Scientist: The target is proteasome subunit beta 1 from Rhodococcus erythropolis: TTIVALTYKGGVLLAGDRRATQGNLIASRDVEKVYVTDEYSAAGIAGTAGIAIELVRLFAVELEHYEKIEGVPLTFDGKANRLASMVRGNLGAAMQGLAVVPLLVGYDLDADDESRAGRIVSYDVVGGRYEERAGYHAVGSGSLFAKSALKKIYSPDSDEETALRAAIESLYDAADDDSATGGPDLTRGIYPTAVTITQAGAVHVSEETTSELARRIVAERTEQGGSAR

The starting nanobody, numbered sequentially, is: EVQLVESGGGLVQPGGSLRLSCAASGFIFEIFSMAWYRQAPGKGRELVAGITSRGQTFYADSVKGRFTISRDNAKNTLYLQMNSLRPEDTAVYYCAAVYVDYDNPGGVLAYWGQGTLVTVSS

Here is the predicted structure of the unmutated complex.
């Protein structure tokens, strides 16, 4: 599993691979790993798959419930704190080997500078939260490979298209070195999934867009013997 | 061999204070997140306080403002300062250590101490 998050001018994105493994076996080739949690937030999951999905879905329900009762959504900091509490609530299961460590992205409607309203928050297993101010982050078994790629190609001033390409390229590089991360599967038509969040809200990036970017990266690497860029 | 050894428990009157220690060995203490749990008679274990490897701290609502978790990485020791103790704080207190290693599927290292008894009674 590799999940990446990048901020860009006017937004933030979250992207993930599609592979689930059980030991050395591919258990699934088309798993969804990035989830819209409300209009201005999304979360990606790494760790124990069943528990991770449940935690993220409960988080989305809690955000919706709060908004229905209070008439306003939580601030981004409030959302990040709520998710931290949920991770702390999972610490007992984590002590039994069933850890969940989410990656949260969001658009901060209260930001003074709209161009820097995209935010990334990471978590540790006891529910500590960290603002990722470098503008990019990754979690999962391929995260070190993805972060190494992003260190070289990431720019905080990039537009959405450039940021999406950087994210998909980092996932490609992670898949090249991590057997638990799935690369683009052109034969089956399975590509990374992504969510963008801007002032207009959270949207799933179309498969047309992600597949075009993935195919372009594969073509460039084929022309350059795998070292394109 | 991994060891977590709690100490500092005992009998104390309501309103009193105790300081628990957890001496750690057999692992790289500074990269682990640490926690205190407690278990009252006939009840399940509950989280009391946690501290990340970077020093962020968290508390159960029932102990906020009264308990302080801290760690000394040079001494491989976790602490819990308990002030304004109440009879409902009576429990066995357990030290816990946890580390998530993404490079290993199911890669969680988790350790428990043996516990130290705290009794708050007149």

Every structure and binding effect here is computed, not measured.

What does S33I/T52F do? Binder S33 in CDR1 hydrogen-bonds to target D124 and touches V126, while T52 in CDR2 touches target D124 and bonds to Y130.

Colleague: Predicted affinity is far lower, and no reliable binding mode emerges. Bulky nonpolar groups may crowd the charged target D124.

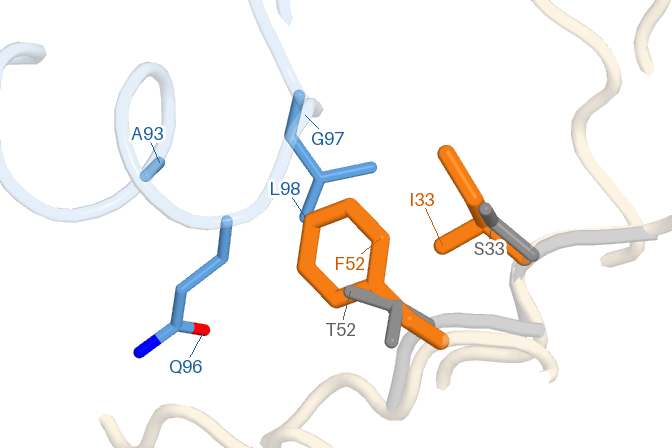
S33I/T52F near target Q96 and L98, with the old binder overlaid on the new pose, old side chains gray, new ones orange and target residues blue. Here and below, any dashes link polar atoms that lie close in one sampled model; the text goes by what most predictions agree on, which may be fewer bonds.

Scientist: And S33G/V98I? S33 has those same contacts, and V98 in CDR3 touches target M95 and V125.

Colleague: The predicted effect is positive, making this the baseline. G33 loses the hydrogen bond, but I98 additionally reaches target L91 and A94, and framework Y37 bonds to target G92's backbone. The extra methyl probably fills this hydrophobic patch better, though either mutation could contribute.

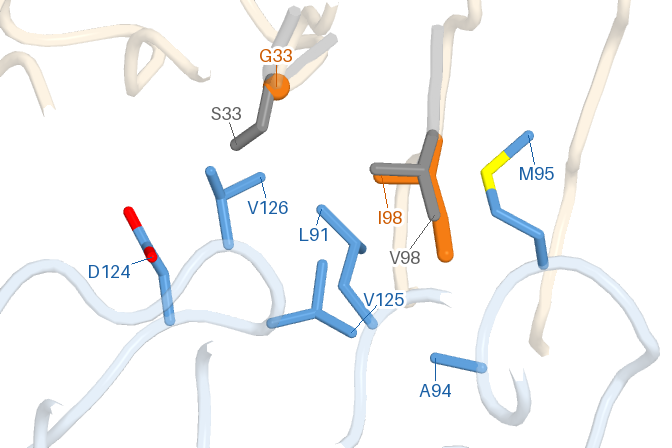
S33G/V98I with target L91, A94, M95 and D124 to V126.

Scientist: What about Y102Q/A110S in CDR3? Y102 lies against target V101 and G140, and A110 against target M95.

Colleague: Predicted affinity hardly moves, so the baseline stays. Q102 hydrogen-bonds to target S122, H137 and the Y123 and G140 backbones, and S110 to target M95's backbone. These bonds may only repay the cost of stripping water from polar groups.

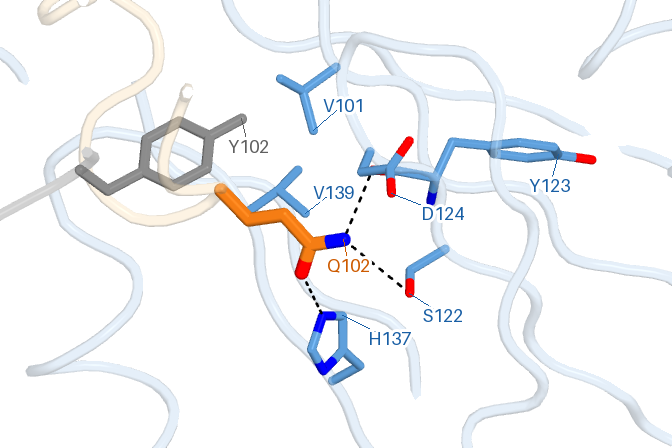
Y102Q, overlaid on the new pose, with target S122, Y123 and H137.

Scientist: In CDR2, G50 has no stable contact and F58 touches target R88 and V126. How does G50F/F58H fare?

Colleague: It is predicted to destabilize the complex severely, leaving no dependable pose. A ring may not fit at 50, or histidine may pack poorly at 58.

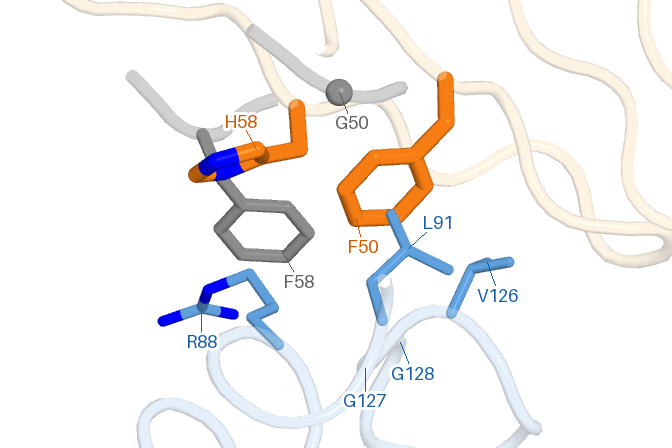
G50F/F58H with target R88, L91 and V126.

Scientist: And V100I/Y102S? Binder V100 touches target V125, while Y102 meets target V101 and G140.

Colleague: Predicted affinity is lower. I100 adds no partner, and S102 bonds to target G140 through its backbone but no longer reaches V101. Losing the ring's packing may outweigh a new salt bridge between binder D103 and target K147.

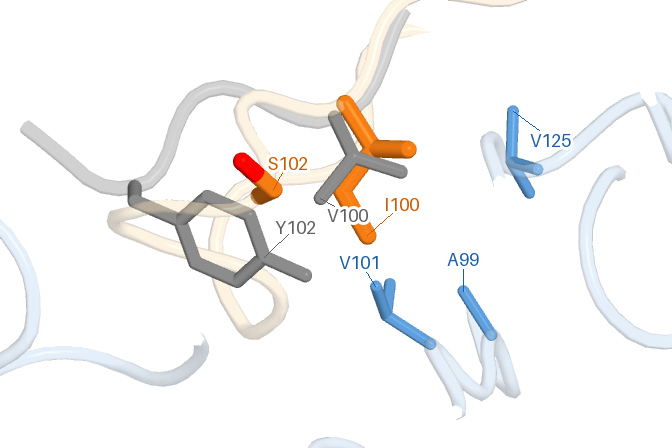
V100I/Y102S, overlaid on the new pose, with target A99, V101 and V125.

Scientist: What of F58D/I98M/V108T? F58 contacts target R88 and V126, I98 the hydrophobic patch around target M95, and V108 target G97.

Colleague: The predicted effect is strongly negative. Without a trustworthy pose the cause is unclear, but altering three hydrophobic contacts together plausibly costs too much packing.

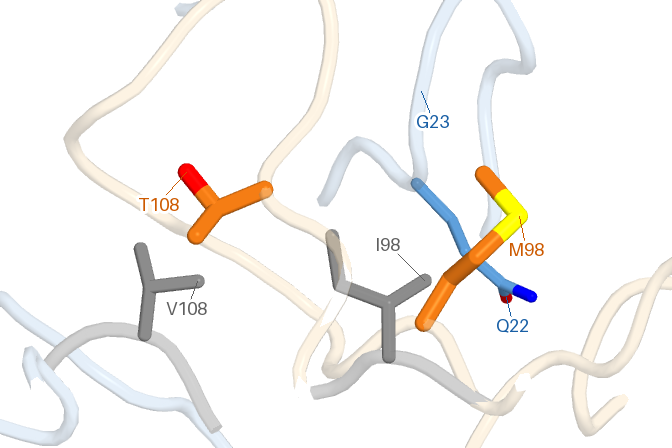
I98M/V108T, overlaid on the new pose, with target Q22 and G23.

Scientist: How about Y102Q/D103H/G106E in CDR3? Y102 rests on target V101 and G140, D103 grazes target L144, and G106 has no lasting contact.

Colleague: This mutant is predicted to stabilize the complex and becomes the baseline. H103 settles against target L144, and binder P105 now meets target A46, G47 and G140, while Q102 and E106 make only glancing contacts. Histidine may suit leucine better than aspartate does, or the whole loop may sit better.

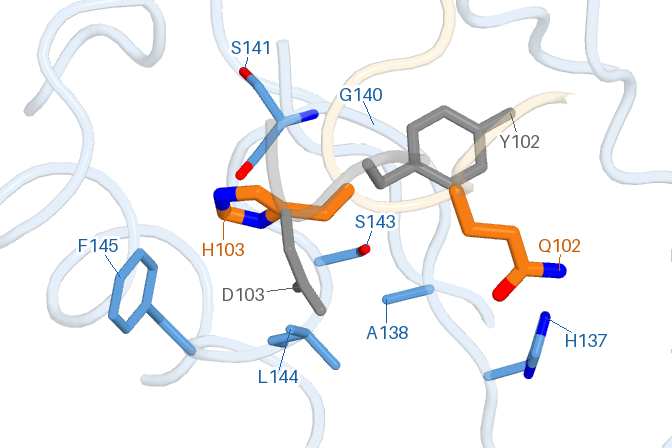
Y102Q/D103H with target H137, G140, S143 and L144.

Scientist: And I98V/V100W? Binder I98 touches target L91, A94, M95 and V125, and V100 shares that last contact.

Colleague: The predicted effect is negative. W100 adds target A46, A99 and V101, but V98 loses target L91 and A94, and binder P105 loses target A46 and G47. Tryptophan's wider reach apparently cannot offset those losses.

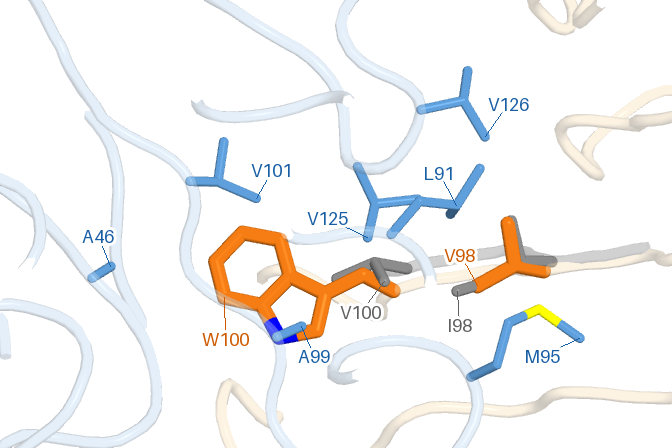
I98V/V100W with target A46, L91, M95, A99 and V125.

Scientist: What does I31L/D101T/L109K do? None of these CDR1 and CDR3 residues consistently touches the target.

Colleague: Predicted affinity is about the same, so it isn't kept. T101 forms a backbone hydrogen bond with target V125, while L31 and K109 stay uninvolved. Gains and losses elsewhere may cancel.

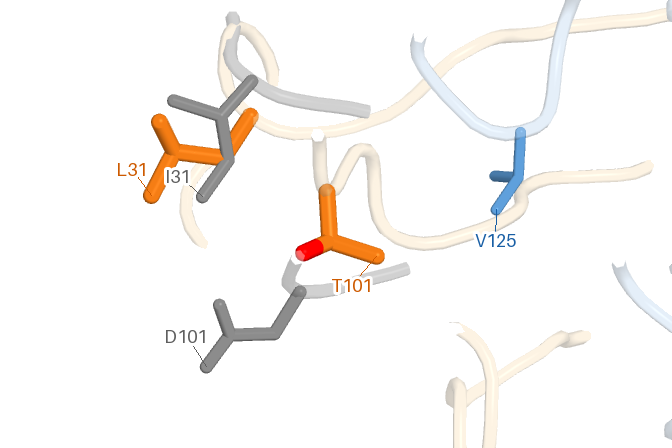
I31L/D101T, overlaid on the new pose, with target V125.

Scientist: And F58L/P105N? F58 leans on target R88 and V126, and P105 on target A46, G47 and G140.

Colleague: The predicted effect is neutral, and the baseline stands. L58 keeps both partners, suggesting an aromatic ring isn't essential. N105 loses proline's packing, perhaps offset by new hydrogen bonds from binder Q102 to target G140 and S143.

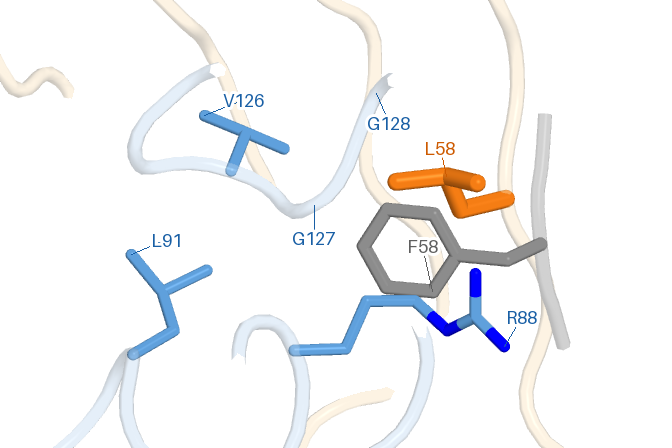
F58L with target R88, V126 and G127.

Scientist: What about D101T/N104D, at two CDR3 positions without steady contacts?

Colleague: Predicted affinity is higher, so this becomes the baseline. T101 only brushes target V101 and D104 has no regular partner, so these contacts don't explain the gain.

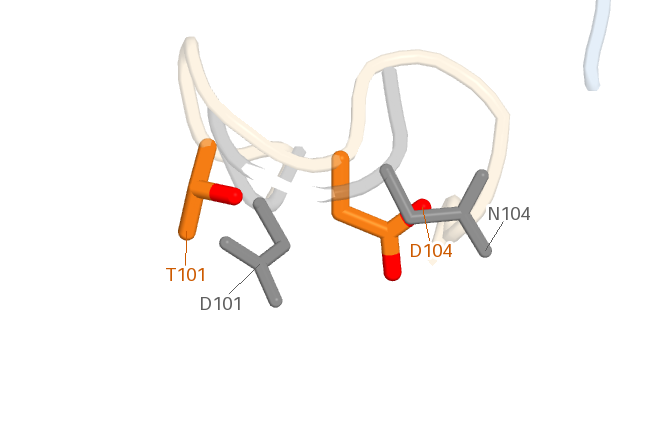
D101T/N104D, with no target residue close enough to draw.

Scientist: And Q102E/H103N? In this baseline, Q102 touches target V101 and V139 and hydrogen-bonds to S122, H137 and the Y123 and G140 backbones. Binder H103 touches target L144.

Colleague: Predicted affinity is essentially unchanged, and neither mutation is kept. N103 still meets target L144. E102 retains the bonds to target H137 and G140 but loses the others and approaches the like-charged target E132. New packing by binder Y37 and T52 may compensate.

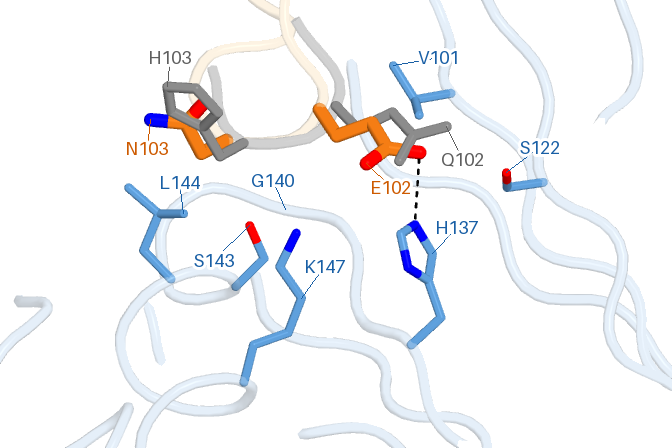
Q102E/H103N with target S122, H137, G140 and L144.

Scientist: How does H103F/A110Y/Y111V fare? Binder H103 meets target L144, A110 sits against target M95, and Y111 skims that methionine.

Colleague: It is predicted to destabilize the complex greatly, with no credible pose. Tyrosine may be too large at 110, though the three mutations can't be separated.

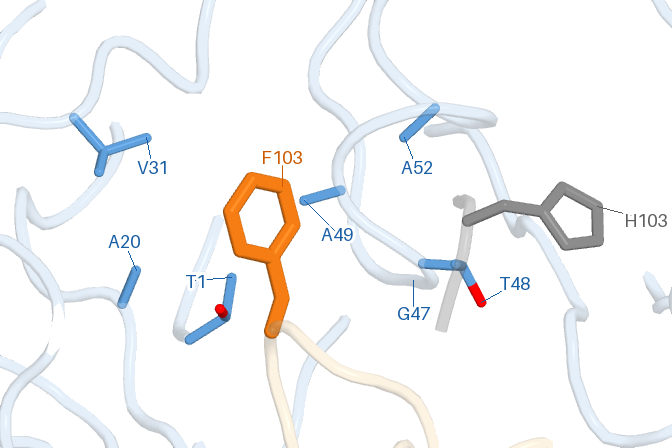
H103F, overlaid on the new pose, with target T1, A20 and G47 to A49.

Scientist: And I98L/A110I? Both binder residues touch target M95, with I98 also reaching target L91, A94 and V125.

Colleague: Predicted affinity is much lower, and the binder's placement becomes uncertain. Both replacements are hydrophobic, so shape is the likelier problem: leucine branches differently, and isoleucine needs more room than alanine.

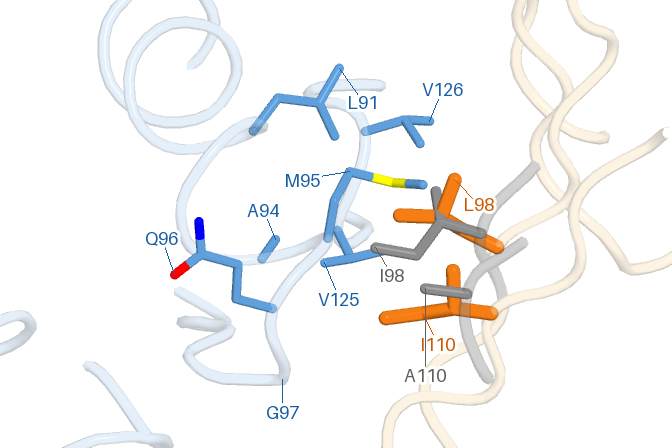
I98L/A110I with target L91, A94, M95 and V125.

Scientist: What of T101S/Q102E/A110S? Binder T101 grazes target V101, Q102 holds its hydrogen bonds around target H137, and A110 touches target M95.

Colleague: There is little predicted change, so the baseline holds. S101 has no steady contact, E102 again loses bonds and nears target E132, and S110 adds a bond to target M95's backbone. Serine seems small enough for 110, and its bond may help balance the losses.

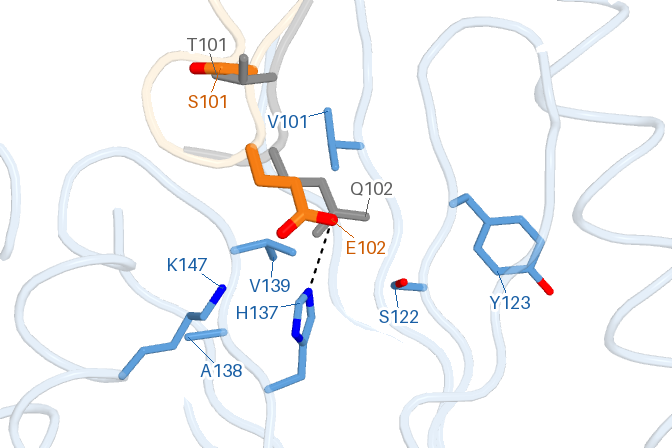
T101S/Q102E with target V101, S122, H137 and V139.

Scientist: And I51M/Q102T? I51 in CDR2 lightly touches target V126, and Q102 has that network plus packing against target V101 and V139.

Colleague: The predicted effect is sharply negative. M51 remains marginal, while T102 makes only a hydrogen bond from its backbone to target S143. Threonine, like serine earlier, is probably too short, although neither appears as a lone mutation.

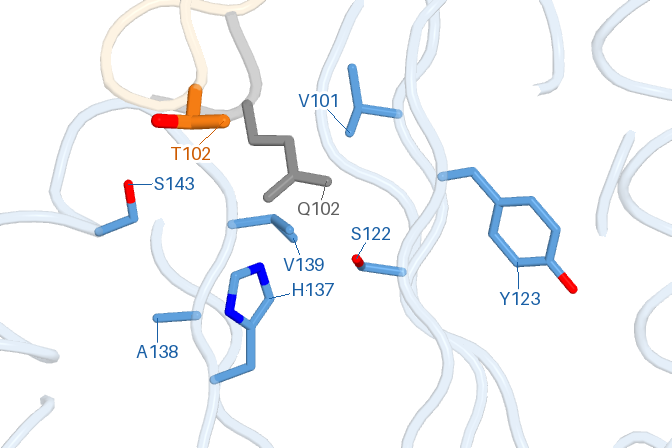
Q102T with target V101, S122, H137 and S143.

Scientist: Which design comes out best?

Colleague: The one carrying S33G/V98I/D101T/Y102Q/D103H/N104D/G106E, with a confidently modelled interface and far higher predicted affinity than the start: EVQLVESGGGLVQPGGSLRLSCAASGFIFEIFGMAWYRQAPGKGRELVAGITSRGQTFYADSVKGRFTISRDNAKNTLYLQMNSLRPEDTAVYYCAAIYVTQHDPEGVLAYWGQGTLVTVSS

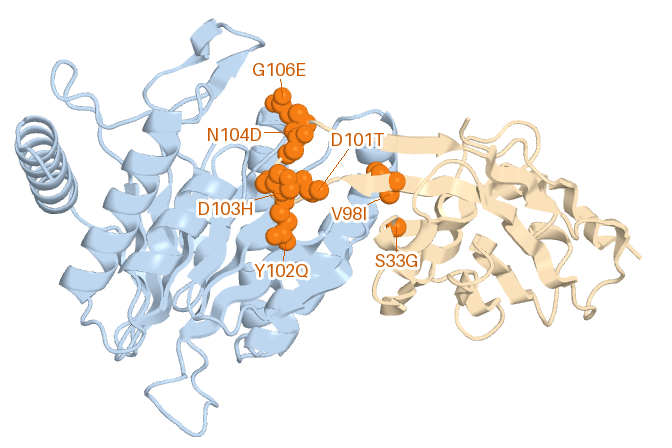
The final complex, with the target pale blue, the binder pale orange and mutated side chains as orange spheres.

Scientist: So what does this target want from a binder?

Colleague: The predictions favor closely fitted hydrophobic packing around target L91, M95 and V125: isoleucine at binder position 98 and a small residue at 110, supported by binder A96, V100 and W112. At 58, phenylalanine or leucine suits target R88 and V126.

Position 102 appears to need reach. Glutamine can hydrogen-bond to target S122, Y123 and H137, though tyrosine and glutamate mutants perform comparably. Binder H103 and P105 cover target L144 and the A46/G47 region, with asparagine tolerated at either.

The predictions disfavor mutants with bulk at 33 and 52, at 50 or at 110, short side chains at 102, histidine or aspartate at 58, or replacements for I98. Each warning comes from combined mutations, so individual blame remains an inference.